The starting design was a 67-residue minibinder modelled against HisH, a subunit of imidazole glycerol phosphate synthase from Alphaproteobacteria. Every structure and every effect on binding described here was predicted by computation rather than measured.

Target: MLPGVGAFASAMRALSAVPGMIGTLEASVREKGRPFLGVCVGMQLMAETGEEHGTTRGLGWCKGTVRALAPRPELKVPHMGWNDVRPTAPHPLIAPGEAYFLHSFAYDGSDVLAETDHGGPVAAAIGRDNMVGVQFHPEKSQRYGLALLERFIAWRP

Starting design: GPVDKLAKYFKDNGFDPDVMVAIIIADENMTEKDAKDFLKMMEKAKKSKGAEDVKFAIIPIPDVEKQ

Predicted complex (target, then binder):
């Protein structure tokens, strides 16, 4: 990790370094409406910006900003371990349950699909239209993660 | 180049709405093992749903600290 560069900026830099990658993502997801799933940092890149040591533009698919979790004496960062996923409304992909979280930054914006609780509400999933992102790790979330991916495979948004 | 390769992947799999896009990001908190485990779980999900013919693109993020 470069000094002063966080995961959001590093990931956007990596995508941008592949000529035409972002344009192809726009064509596939936004223009053609193909189903999209972003995982962990991949969810965060859906936001308009990421604020780390500076501000980095993301994909801009969901309205909002990714910011650091605010640590307190009894609130460890990173948010690490099993925690609740509580949908804000019914959604074809995001069910109530428990999933495994490991992150130091979170989405702050209006396109929240589900919340968890880590010193207050924290976005567990975000999305709109054909696009969904999850902050947790499906690959570490056992049956809950498998079920999410099964729903994604079947999703026709 | 890489643009042509990705465009060819989407062209070869059609502009079919069933071709899905998933991004797995590797960083200092996520490992190659995490990415491999995600891929294994995706294949398990396809098998469980009887959807082995469903196609998706995985877009891993290379380690930019070494480039």
């Amino acid at each position: 990790m470069l000094p002063g560069v966080g995961a959001f900026a590093s990931a956007m830099r990596a995508l941008s370094a592949v000529p035409g990658m972002i344009g192809t993502l726009e064509a596939s997801v936004r223009e053609k409406g193909r189903p999209f799933l972003g995982v962990c940092v991949g969810m965060q890149l859906m936001a308009e910006t990421g604020e780390e040591h500076g501000t980095t533009r993301g994909l801009g698919w969901c309205k909002g900003t990714v910011r650091a979790l605010a640590p307190r004496p009894e609130l460890k960062v990173p948010h690490m371990g099993w925690n609740d996923v509580r949908p804000t409304a019914p959604h074809p992909l995001i069910a109530p349950g428990e999933a495994y979280f490991l992150h130091s930054f979170a989405y702050d914006g209006s396109d929240v699909l589900a919340e968890t609780d880590h010193g207050g509400p924290v976005a567990a999933a975000i999305g709109r239209d054909n696009m969904v992102g999850v902050q947790f790790h499906p690959e570490k979330s056992q049956r809950y993660g498998l079920a999410l991916l099964e729903r994604f495979i079947a999703w026709r948004p | 180049g890489p643009v042509d390769k990705l465009a060819k992947y989407f062209k070869d799999n059609g502009f079919d709405p069933d071709v899905m896009v998933a991004i797995i990001i590797a960083d200092e908190n996520m490992t190659e093992k995490d990415a491999k485990d995600f891929l294994k779980m995706m294949e398990k999900a396809k098998k469980s749903k009887g959807a082995e013919d469903v196609k998706f693109a995985i877009i891993p993020i290379p380690d930019v600290e070494k480039q």

The binder's first strand paired with the target, forming a backbone hydrogen bond from I23 to target L37. Its second helix laid F38, M41, M42 and A45 around target L149, while D34 made a salt bridge with target K140. The first helix and second strand covered the surface around target M21. Each mutant was made from, and compared with, the best design so far, called the parent sequence.

## Mutant 1: F38 and companions

P2->K + D34->E + F38->S + I61->V altered the salt bridge and the ring resting against target V39, P138, E139 and L149; P2 and I61 made little or no contact. The mutant scored far below the parent sequence and could not be placed reliably. Loss of the large hydrophobic ring was a plausible cause, though not an isolated one.

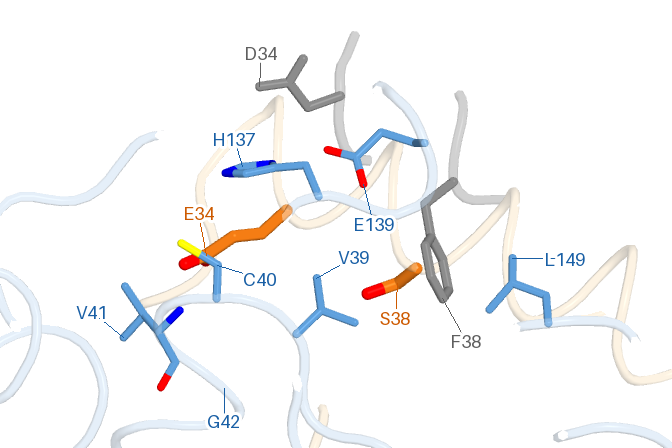
F38->S and D34->E overlaid on the earlier pose near target V39, E139 and L149, with old side chains gray, new ones orange and target residues blue. These views use one predicted model apiece and draw its polar contacts as dashes; the description keeps to bonds found in a majority of the models.

## Mutant 2: M42 and the periphery

In V3->F + M42->H + I61->Q + E65->A, only M42 had made firm contact, with target L149 and I153. The set was predicted to impair binding severely, and no dependable pose emerged. Polar histidine may have suited that hydrophobic patch poorly.

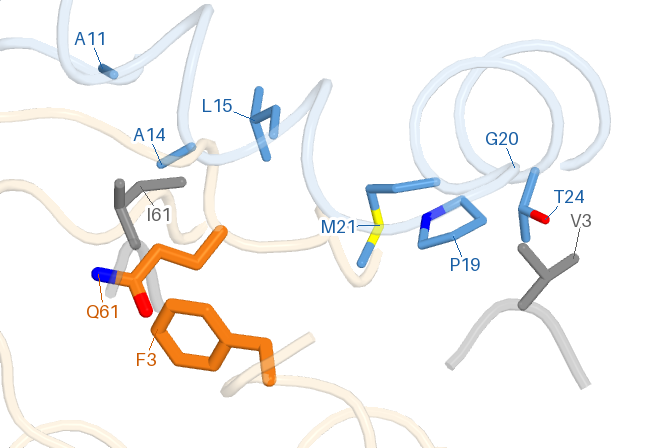
V3->F and I61->Q overlaid on the earlier pose, with target A11, L15 and M21.

## Mutant 3: P2 and K46

P2->L + K46->R replaced a proline away from the interface and a lysine lying against target I153. Predicted binding was essentially unchanged. Arginine only grazed that isoleucine, suggesting that the lysine's contact mattered little.

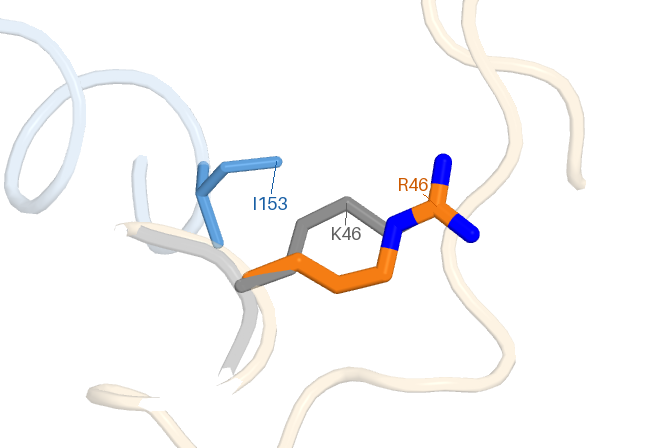
K46->R beside target I153.

## Mutant 4: two glycines

P17->G + A26->G changed a loop proline brushing target R34 and a strand alanine with no steady partner. The pair was predicted to improve binding and was carried forward. Both glycines made only faint contact, G26 with target V41, so the contacts did not explain the gain.

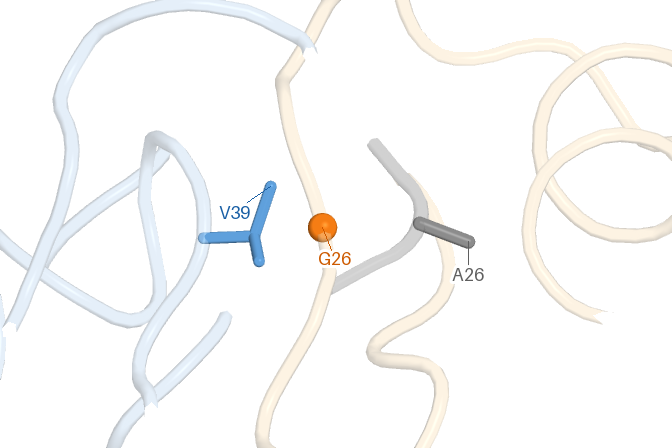
A26->G near target V39.

## Mutant 5: two tyrosines

M20->Y + D27->Y replaced loop residues touching target P35 and C40, respectively. The mutant scored level with the parent sequence and was not kept. Y27 reached target V39, C40 and H137 and hydrogen-bonded to target E139, while Y20 made only light contact. The effects may have cancelled, or both may have been small.

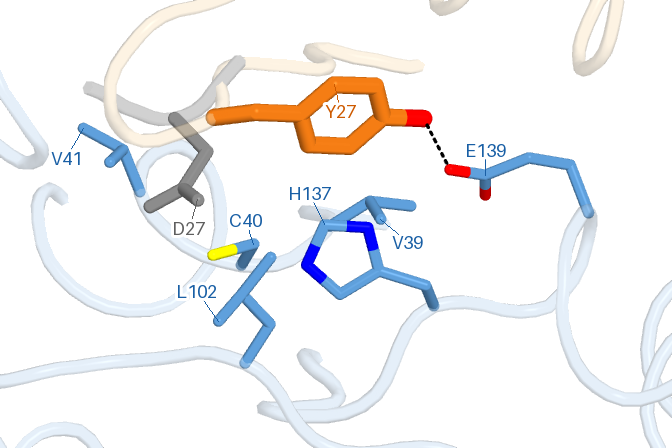
D27->Y among target V39, C40, H137 and E139.

## Mutant 6: the start of the first strand

V21->H + A22->I enlarged two residues that leaned on target F36. This mutant scored above the parent sequence and replaced it. H21 settled against target P35, F152 and I153 and hydrogen-bonded to the target backbone at F152, I153 and W155. I22 met target V29, R34 and F36, with backbone bonds to target P35 and L37. Histidine's polar ring and isoleucine's preference for strands could both have helped secure the pairing.

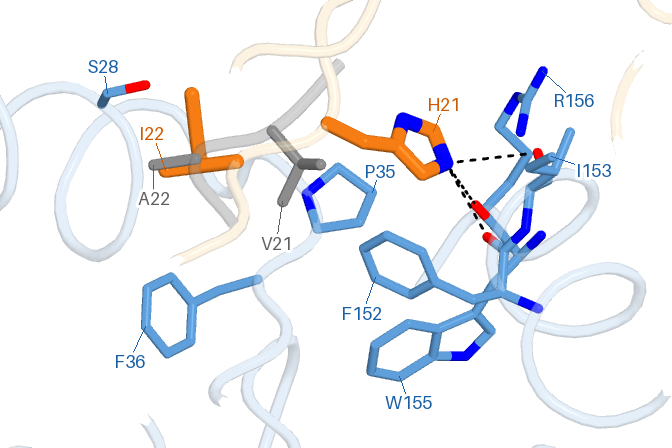
V21->H and A22->I with target P35, F36, F152, I153 and W155.

## Mutant 7: E28 and F38

E28->D + F38->I shortened a glutamate touching target M1 and replaced the ring over target V39, E139 and L149. Predicted binding fell sharply. Of those three partners, I38 retained only the glutamate. Although hydrophobic, isoleucine probably lacked the ring's reach; the looser contact of D28 may also have counted.

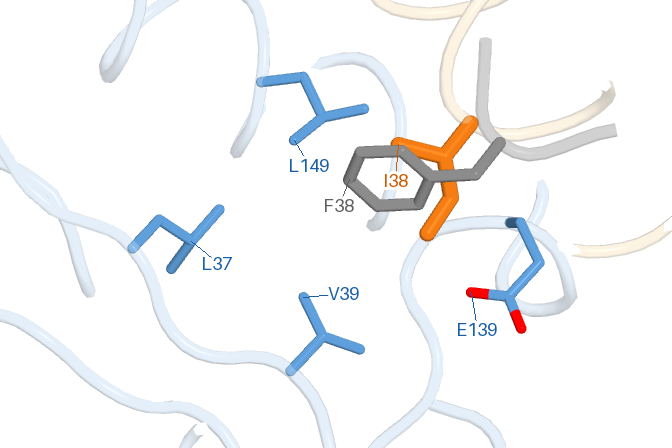
F38->I facing target V39, E139 and L149.

## Mutant 8: two leucines

M20->L + K49->L changed a methionine skimming target R34 and P35 and a lysine against target E150. The prediction hardly moved, and the parent sequence stayed. L20 rested on target R34 and L49 added target I153, but this extra packing brought no evident benefit.

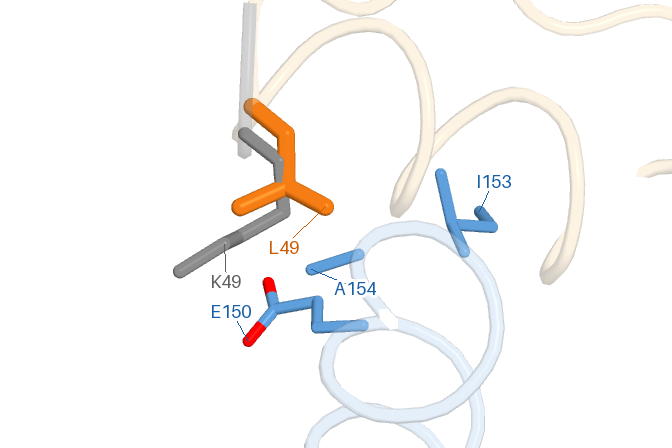
K49->L beside target E150, I153 and A154.

## Mutant 9: two rings, H21 and E28

F15->E + H21->R + E28->S + F38->L removed a ring lying on target T24, A27 and S28, replaced the histidine bonded to the target backbone, and revisited both positions of mutant 7. The combination was predicted to impair binding. R21 lost the bond to target F152 and brought positive charge close to target R156, while L38 lost target V39 and L149. Either could explain the decline, and E15 and S28 also made little contact.

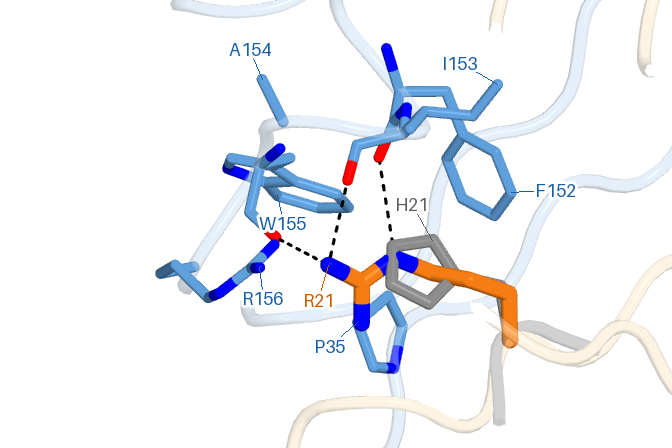
H21->R with target P35, F152, W155 and R156.

## Mutant 10: I24 and E28

I24->L + E28->A edited a strand residue against target F36 and G42 and the glutamate on target M1. It scored about the same as the parent sequence, which was retained. L24 preserved the packing and backbone bonds and added target L15, whereas A28 had no steady partner. Position 24 apparently accepted another aliphatic shape.

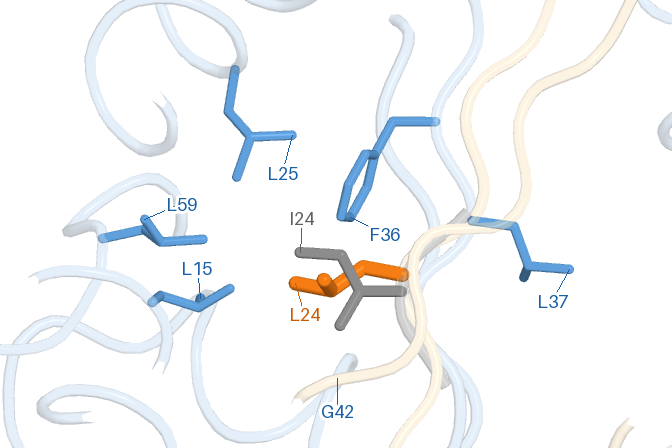
I24->L among target L15, L25, F36 and G42.

## Mutant 11: I22 and E65

I22->L + E65->I replaced the isoleucine touching target V29, R34 and F36 and a glutamate without steady contact. The edits were neutral for predicted binding and were left behind. L22 kept target R34 and both backbone bonds, which seemed sufficient for a similarly hydrophobic side chain.

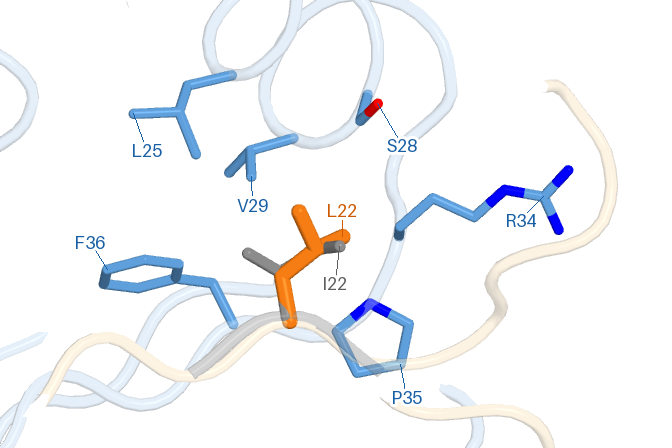
I22->L near target V29, R34 and F36.

## Mutant 12: both ends of the chain

In K11->L + F15->A + I61->V + Q67->L, K11 and Q67 had lacked steady partners, F15 had covered target T24, A27 and S28, and I61 had touched target A11. The mutant scored far above the parent sequence, and all four edits were carried forward. L11 now lay on target G20 and M21, V61 added target L15, and binder F10 gained target L25; A15 and L67 made only glancing contact. Better hydrophobic coverage around target M21 was a likely reason, although no single edit could be credited.

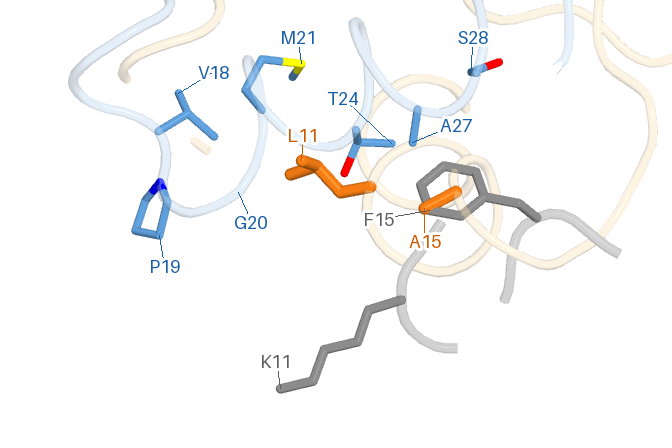
F15->A and K11->L with target G20, M21, T24 and A27.

## Mutant 13: I22 and F38

I22->N + F38->L changed the side chains resting on target V29, R34 and F36 and on target V39, E139 and L149. A large loss of binding was predicted. N22 kept the backbone pairing and hydrogen-bonded to target S28 but gave up its packing, and L38 lost target V39. New polar bonds apparently could not repay the lost hydrophobic contact.

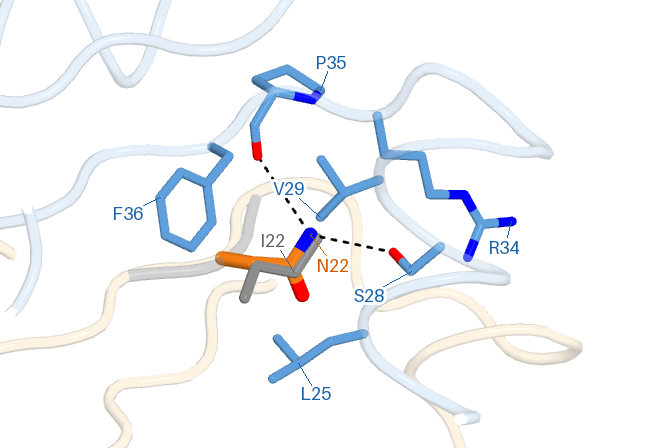
I22->N beside target S28, V29, P35 and F36.

## Mutant 14: F56 and V64

F56->R + V64->K put positive charges in place of a ring grazing target I153 and a valine against target A14 and V18. The result ranked far below the parent sequence. Neither new residue held a steady contact. Lysine probably suited the small nonpolar patch poorly, and losing F56 may have disturbed the binder's own fold.

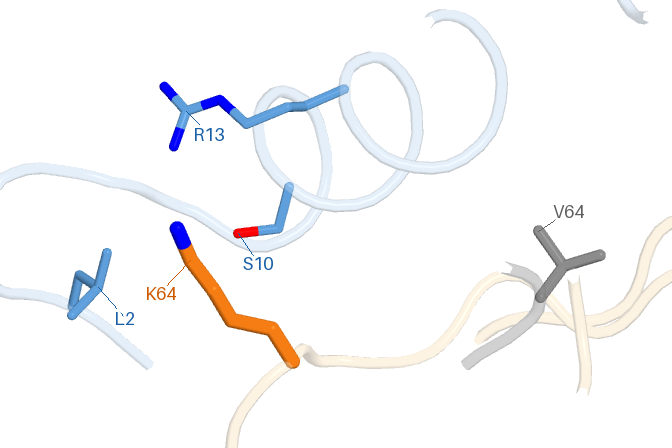
V64->K near target L2, S10 and R13, with the old binder overlaid on the new pose.

## Mutant 15: across the interface

M20->E + I22->S + M41->W + I59->R altered a lightly engaged loop residue, the isoleucine on target V29 and F36, a methionine on target E139, L146 and L149, and an isoleucine on target M21. Together they were predicted to impair binding greatly. E20 gained a salt bridge with target R156, but S22 kept only backbone bonds. Binder D34 lost its salt bridge and F38 lost target L149, perhaps because bulky tryptophan shifted the helix.

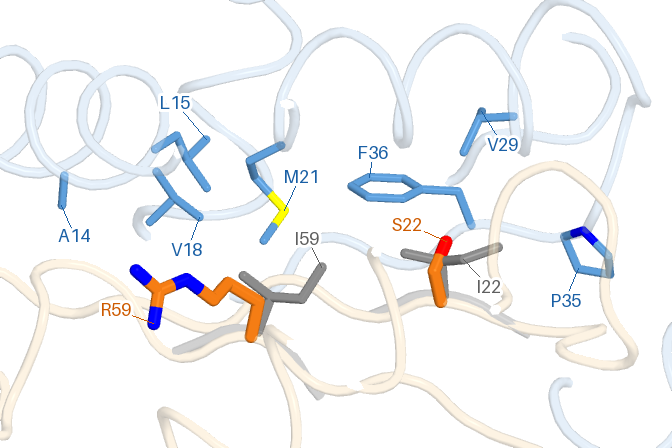
I22->S and I59->R with target M21, V29, P35 and F36.

## Mutant 16: the strands and their flanks

In G14->E + I24->S + I59->V + P62->K, I24 had nestled against target L25, F36 and G42 and I59 against target M21; the others made marginal contact. Computed binding dropped steeply, even though E14 formed salt bridges with target K32 and R34. S24 lost target L25 and G42, and binder G26 lost its backbone bond to target V39, pointing to a loosened strand as one possible cause.

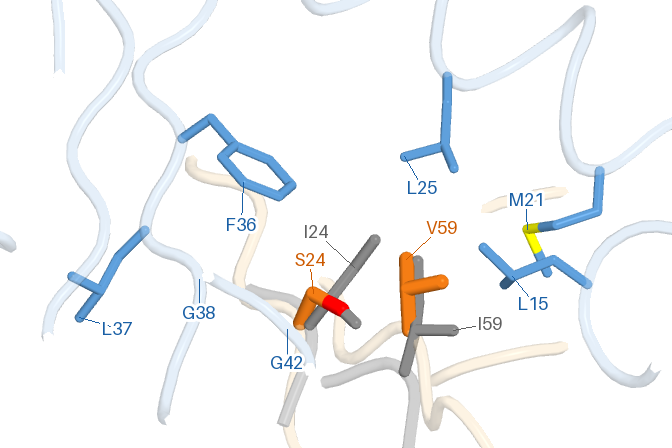
I24->S and I59->V among target M21, L25, F36 and G42.

## Mutant 17: the three helices

F10->G + L11->F + A45->E + E65->Q changed both first-helix residues covering target M21, an alanine against target L149 and E150, and a glutamate on target A14 and A17. The mutant scored below the parent sequence. G10 made no steady contact, F11 moved to target T24, and E45 sat near the like charge of target E150. Lost packing and repulsion may both have contributed.

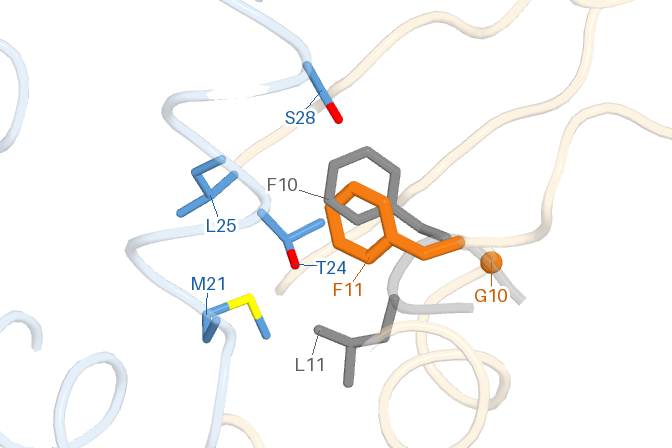
L11->F and F10->G with target M21, T24, L25 and S28, the old binder overlaid on the new pose.

## Mutant 18: I24 and D34

I24->D + D34->E replaced the isoleucine on target L25, F36 and G42 and lengthened the acid paired with target K140. The pair was predicted to impair binding. E34 preserved the salt bridge, whereas D24 kept its backbone bonds but packed only against target F36. A charge in this hydrophobic site was the likelier cause, consistent with the leucine and serine mutants.

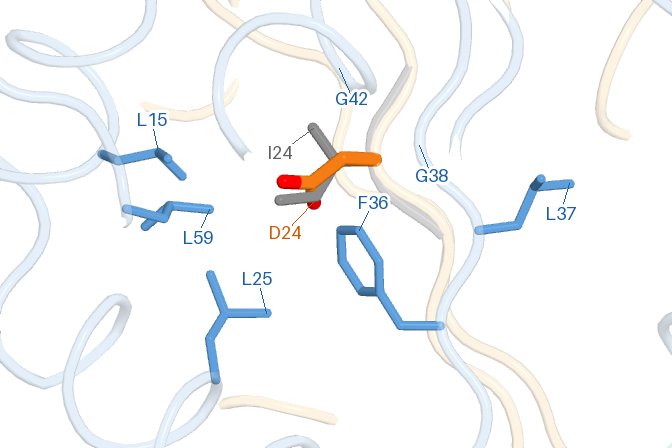
I24->D among target L15, L25, F36 and G42.

## What the predictions favored

Mutant 12 was the best design overall, scoring far above the start with a confidently modelled interface. It carried K11->L + F15->A + P17->G + V21->H + A22->I + A26->G + I61->V + Q67->L.

Final design: GPVDKLAKYFLDNGADGDVMHIIIIGDENMTEKDAKDFLKMMEKAKKSKGAEDVKFAIIPVPDVEKL

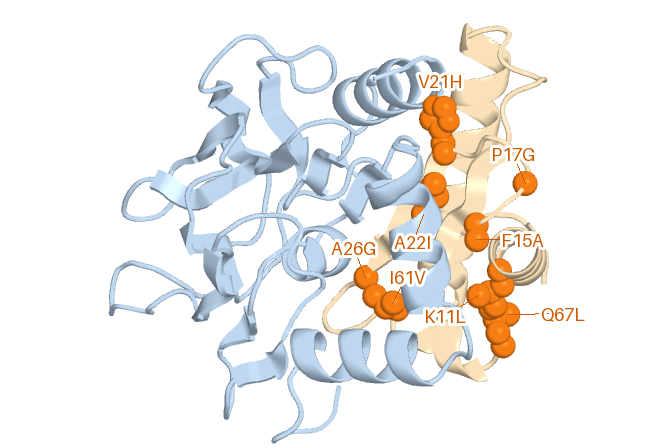
The final complex, with the target pale blue, the binder pale orange and side chains that differ from the start as orange spheres.

The predictions favored a binder strand paired with the target backbone from P35 to V41, bearing isoleucine or leucine at binder positions 22 and 24. The best design also had histidine at 21, bonded to the backbone around target F152, and glycine at 26. On one side, the second helix did best with phenylalanine at 38 spanning target V39 and L149, accompanied by methionines at 41 and 42, alanine at 45 and an acid at 34 facing target K140. On the other, nonpolar binder residues at 10, 11, 59, 61 and 64 covered the surface around target A14 and M21.

Mutants that replaced F38 with smaller residues, put polar side chains at binder positions 22, 24, 42 or 64, or brought like charges near target E150 or R156 all scored lower, although each carried other edits too. Extra salt bridges at the rim did not rescue predicted binding when central hydrophobic packing was lost.